Designing a minibinder against a grass α/β-hydrolase

The target was an AB hydrolase-1 domain-containing protein from the grass family, Poaceae, possibly a single domain of a longer chain. Its site comprised an exposed β-strand and a largely hydrophobic surface of neighboring helices and loops.

Target sequence: FQVELVILVGHGSGGLSLIHAMHQFVDRIRQAIFVAATMLPFGLQTDEDKKDGLPTLPENEINLIFGTGADDPPTTAVLRPEFQRERLSQQSPEEESVLASMLMRPWPVTAISTASFEGDDERLNRIKRVFIKTERDHMLNPQQQDSMIKKWPPSEVLEIDTDHSPFFSAPEQLFNLIVKSL

Starting binder, 68 residues: MRFASPNPYVDLGLLELDADGNAVVRAVVRDLKDDPDFQRRFYRAMRDLALIHAAREGGLSPAFVIED

All structures and outcomes here were computed, and no affinity was measured. Each design was made from, and compared with, the best so far, called the reference.

In the starting design, binder residues 64 to 66 paired with the target strand at Ile7 to Val9. The binder's helix ran from target Phe175 past Phe167 and Phe168 to Arg105, and the following loop hydrogen-bonded to target His11 and Ser13.

The first design combined Lys33Arg, Ala50Val and Glu57Val. Lys33 had rested on target Val179 and Ala50 on target Phe167 and Phe168, while Glu57 only grazed the target loop around Trp107. It came out far behind in the prediction, with no reliable binding pose. Valine's branched side chain may have crowded the aromatic rings, though the mutations could not be separated.

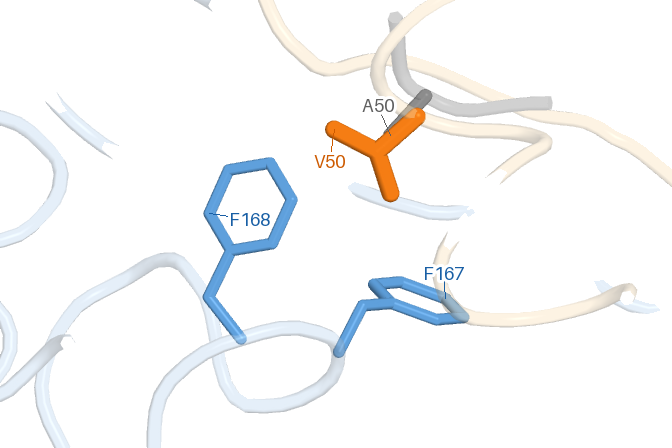
Ala50Val beside target Phe167 and Phe168, with the old side chain gray, the new one orange and target residues blue. Each close-up shows one of several predicted models, with close polar atoms joined by dashes; the text counts only contacts that most of the models share.

The second design carried Ala54Gly, Arg56Tyr and Leu60Asn. Ala54 had touched target Met104 and shared a backbone hydrogen bond with Arg105, which Arg56 merely brushed. Leu60 had nestled among target Leu88, Met104, Phe167 and Phe168. The prediction put this design far behind, and could not place it with confidence. A polar asparagine probably suited those oily surroundings poorly, and glycine may have loosened the helix.

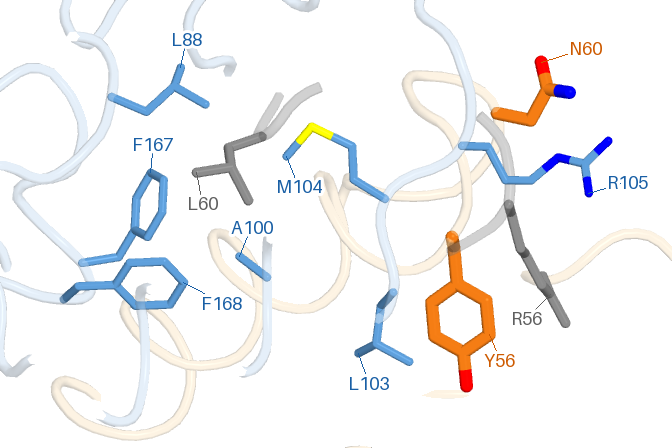
Leu60Asn and Arg56Tyr, overlaid on the reference pose near target Met104, Arg105, Phe167 and Phe168.

Next came Leu17Phe, Tyr43Thr and Leu51Phe. Leu17 had no lasting target contact, Tyr43 lay on target Pro171, Glu172 and Phe175, and Leu51 on target Leu99, Ala100, Leu103 and Phe168. This design came out far ahead in the prediction and became the reference. Phe51 kept the leucine's partners and also reached target Glu96, Thr43 touched just Pro171, and Phe17 made no steady contact. Binder Phe38 also settled onto target Phe175. The larger ring at 51 plausibly filled its hydrophobic patch better, but no mutation was tested alone.

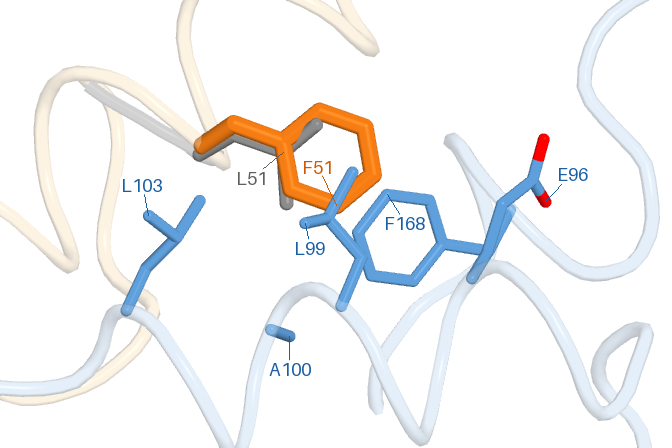
Leu51Phe among target Glu96, Leu99, Ala100, Leu103 and Phe168.

The fourth design made one mutation, Arg2Ser, at a loop residue with no steady hold on the target. It came out behind in the prediction. Serine made no contact either, so the contacts left the loss unexplained.

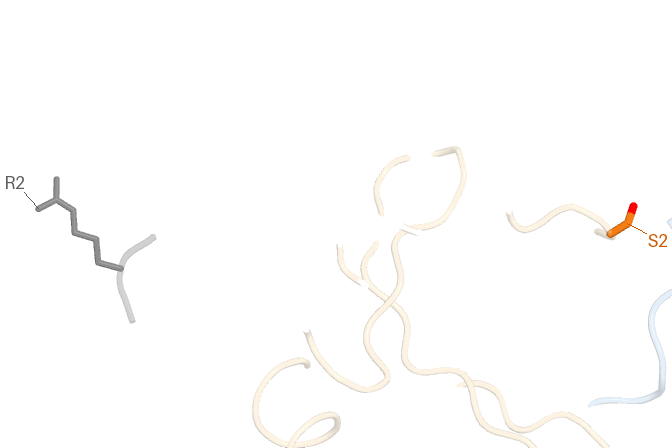
Arg2Ser, with the earlier binder overlaid on the new pose and no target residue close enough to draw.

The fifth design joined Arg2Ser to Pro6Asp and Gln39Lys. Like Arg2, Pro6 had no regular partner, whereas Gln39 lay against target Glu172 and Phe175. This combination also finished behind in the prediction. Lys39 kept those contacts and added a hydrogen bond to target Asn176, while Ser2 and Asp6 remained unengaged. Arg2Ser, unfavorable by itself, may have masked any benefit.

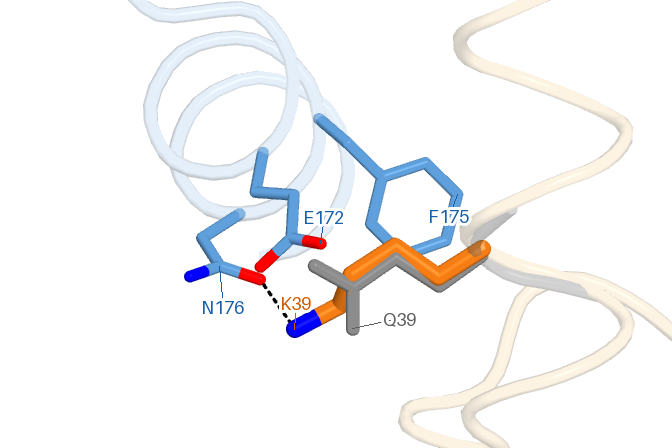
Gln39Lys with target Glu172, Phe175 and Asn176.

The sixth design paired Gln39Lys with Phe64Tyr. Gln39 sat on target Glu172 and Phe175, and Phe64 met target Val9 through both packing and a backbone hydrogen bond. The pair came out ahead in the prediction and was carried forward. Lys39 again bonded to target Asn176, and Tyr64 preserved the strand contacts. Binder Leu15 and Phe17 now reached target Ser17, with Phe17 also touching His20. Lysine likely suited its acidic neighbor Glu172, although tyrosine's share of the gain was unknown.

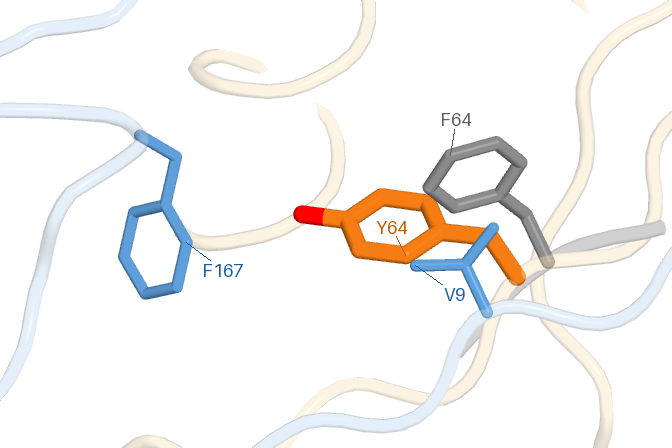
Phe64Tyr near target Val9 and Phe167.

The seventh design introduced Glu67Arg alone. Glu67 touched target Val6 and, in the starting design, had lain near the like-charged target Glu4. The mutant came out ahead in the prediction and became the reference. Arg67 packed against Glu4 and formed a salt bridge with it, so the gain probably came from placing a complementary charge at the end of the paired strands.

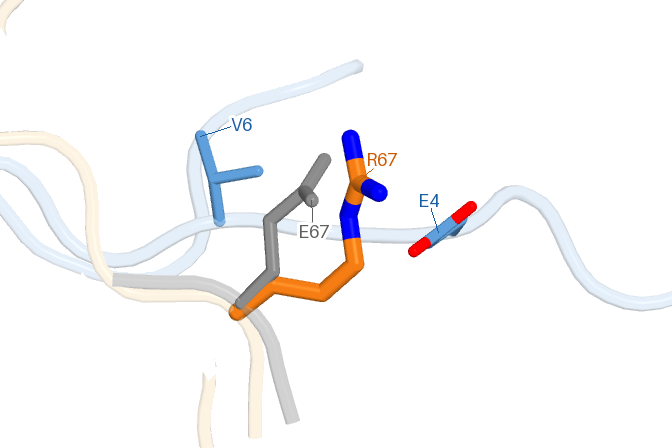
Glu67Arg beside target Glu4 and Val6.

Phe42Ile and Gly58Pro were then tried together. Phe42 had pressed against target Phe175, and Gly58 skimmed the target loop from Arg105 to Pro108. The design fell far behind in the prediction, and no dependable pose emerged. Isoleucine may have been a poor substitute for ring-to-ring packing, or proline may have forbidden a turn that glycine allowed.

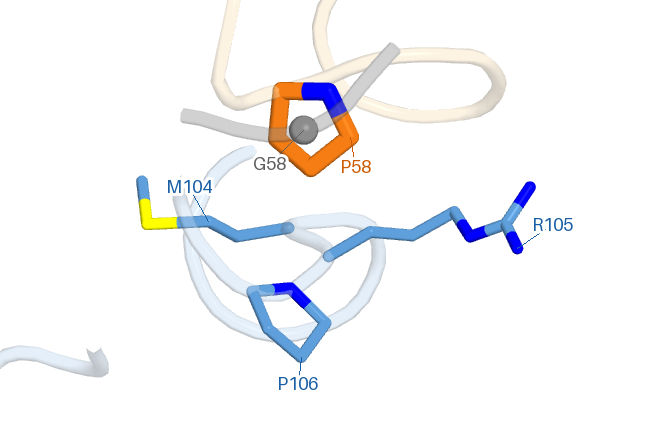
Gly58Pro near target Met104, Arg105 and Pro106.

The ninth design carried Leu15Ile and Ala50Thr, at residues that touched target Ser17 and Phe167, respectively. It came out far behind in the prediction. Thr50 contacted both Phe167 and Phe168, but the binder shifted, Ile15 lost its contact, and binder Phe3, which had come to lie on target Phe175 and Leu182, left them. Threonine branches next to the backbone as valine does, so both results were consistent with too little room at position 50.

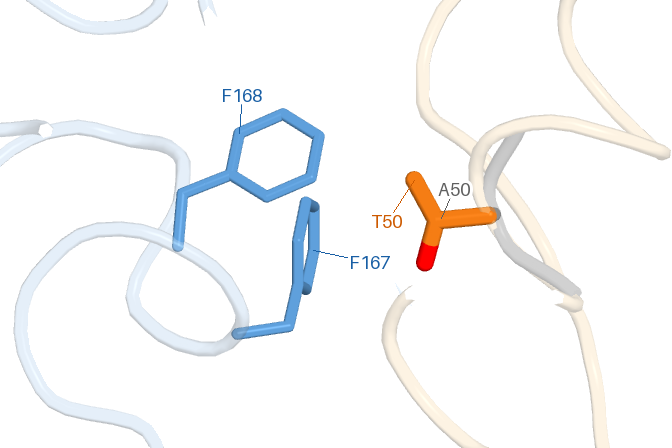
Ala50Thr against target Phe167 and Phe168.

The tenth design combined Val24Phe with Ala54Leu. Val24 had no stable target contact, while Ala54 touched target Met104 and bonded to the backbone of Arg105. The prediction placed it far behind. Phe24 found no partner, and Leu54 kept the bond but packed on target Ala100 instead. The pose moved, and binder Phe3 and Leu15 lost contacts, suggesting that the larger side chain at 54 displaced the helix.

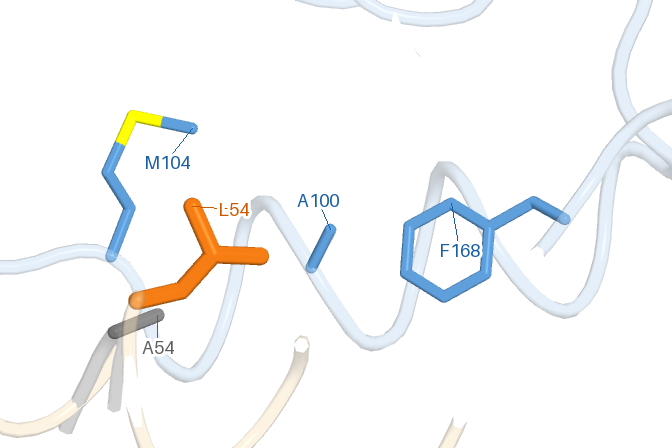
Ala54Leu among target Ala100, Met104 and Phe168.

Phe17Leu, Ala54Ile and Glu57Asn followed. Phe17 had covered target Ser17, His20 and Ala21, Ala54 sat at target Met104 and Arg105, and Glu57 lightly touched target Pro106 and Pro108. This design, too, ended far behind in the prediction. Leu17 lost its contacts and Asn57 stayed peripheral. Ile54 reached target Ala100, Leu103, Met104 and Phe168, but the Arg105 bond disappeared and the pose shifted. Extra local packing apparently did not make up for a poorer overall fit.

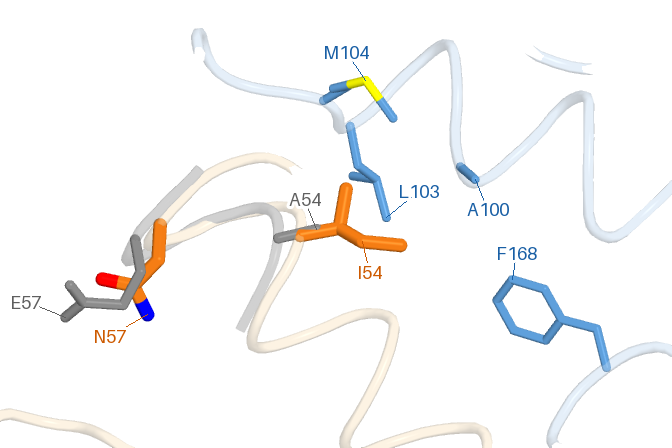
Ala54Ile and Glu57Asn, with target Ala100, Leu103, Met104 and Phe168.

The twelfth design made Phe3Leu, Phe38Tyr and Arg56Tyr. Phe3 had lain across target Phe175, Val179 and Leu182, Phe38 also met Phe175, and Arg56 made a backbone hydrogen bond to target Arg105. It came out far behind in the prediction, without a credible pose. Shrinking one phenylalanine and adding a hydroxyl to another may have spoiled the cluster around Phe175, though Arg56Tyr, now in a second poorly placed design, was also suspect.

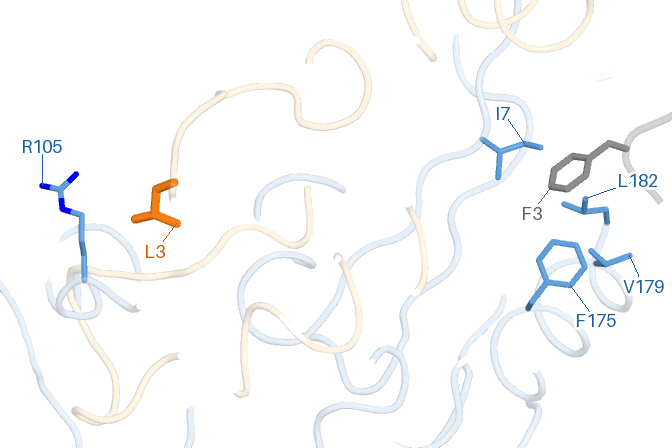
Phe3Leu overlaid on the reference pose near target Phe175, Val179 and Leu182.

The thirteenth design paired Ala54Met with Ala63Asn. Ala54 adjoined target Met104 and Arg105, and Ala63 sat against target Gly14. In the prediction it landed far behind. Met54 kept the alanine's contacts and added target Ala100 and Phe168, but Asn63 made only glancing contact, and binder Phe3 and Leu15 again lost partners. Both sites may have been too tight for longer side chains.

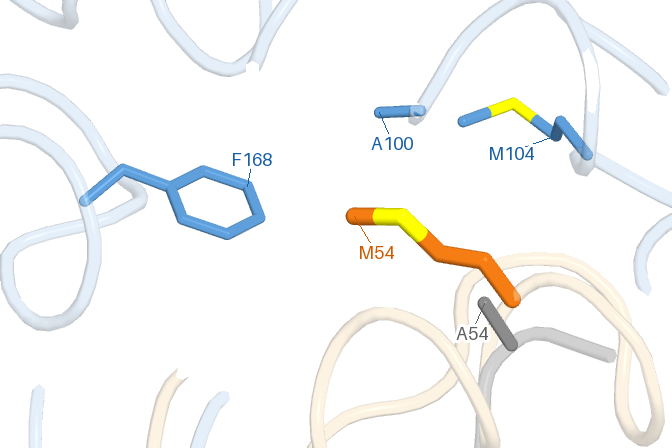
Ala54Met with target Ala100, Met104 and Phe168.

Another design combined Phe38Asp and Met46Gly. Phe38 had rested on target Phe175, and Met46 on target Leu174 and Ile178. It came out far behind in the prediction, with its placement uncertain. A charge beside the aromatic ring and a missing side chain at 46 probably removed much of the hydrophobic contact with this target helix.

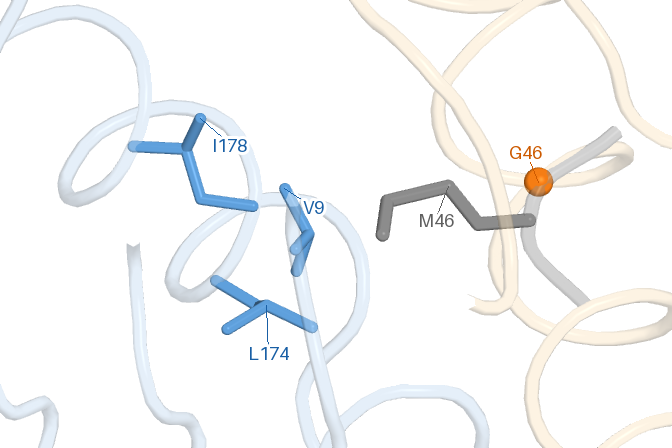
Met46Gly near target Val9, Leu174 and Ile178.

The fifteenth design carried Lys39Gly and Val65Phe. Lys39 had engaged target Glu172, Phe175 and Asn176, and Val65 packed on target Val6 and Leu8. The prediction left it far behind. Gly39 only grazed Phe175 and lost the Asn176 bond, while Phe65 scarcely met target Ile7 and Leu8. Glycine removed a likely useful side chain, and the ring seemed too bulky to sit where valine had.

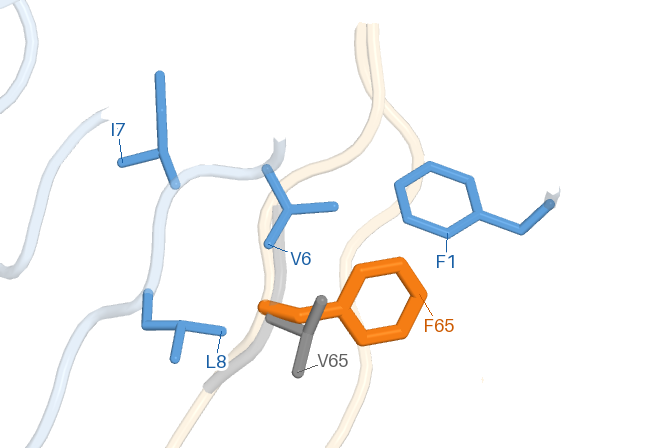
Val65Phe beside target Val6, Ile7 and Leu8.

The best design overall was therefore the seventh, carrying Leu17Phe, Gln39Lys, Tyr43Thr, Leu51Phe, Phe64Tyr and Glu67Arg. It came out far ahead of the start in the prediction, with a confidently modelled interface.

Final binder sequence: MRFASPNPYVDLGLLEFDADGNAVVRAVVRDLKDDPDFKRRFTRAMRDLAFIHAAREGGLSPAYVIRD

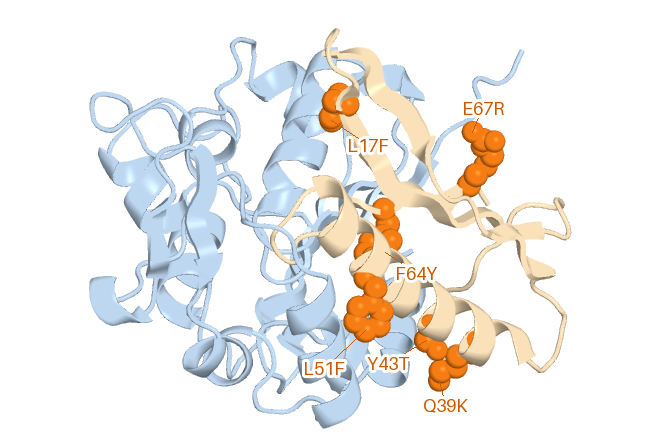
The final complex, with the target pale blue, the binder pale orange and side chains that differ from the start as orange spheres.

Most mutations were tested in groups, so preferences at single positions remained inferences. The predictions favored a binder that paired its backbone with target Ile7 and Val9, held His11 and Arg105 by backbone hydrogen bonds, and covered the hydrophobic surface between them. That meant phenylalanines at binder positions 3, 38 and 42 around target Phe175, methionine at 46 on Leu174 and Ile178, phenylalanine at 51 near Leu99 and Leu103, leucine at 60 on Phe167 and Phe168, and phenylalanine at 17 near His20. At the edges they favored positive side chains facing target acids: Arg67 at Glu4 most clearly, along with Lys39 near Glu172 and the unchanged Arg47 at Glu96. They also favored keeping Arg2, and compact residues where the fit looked close, namely alanine at 50, 54 and 63 and valine at 65. The changes to avoid, by these predictions, were added bulk at those close positions, polar groups in the hydrophobic patches, glycine in the helix and proline in the turn after it.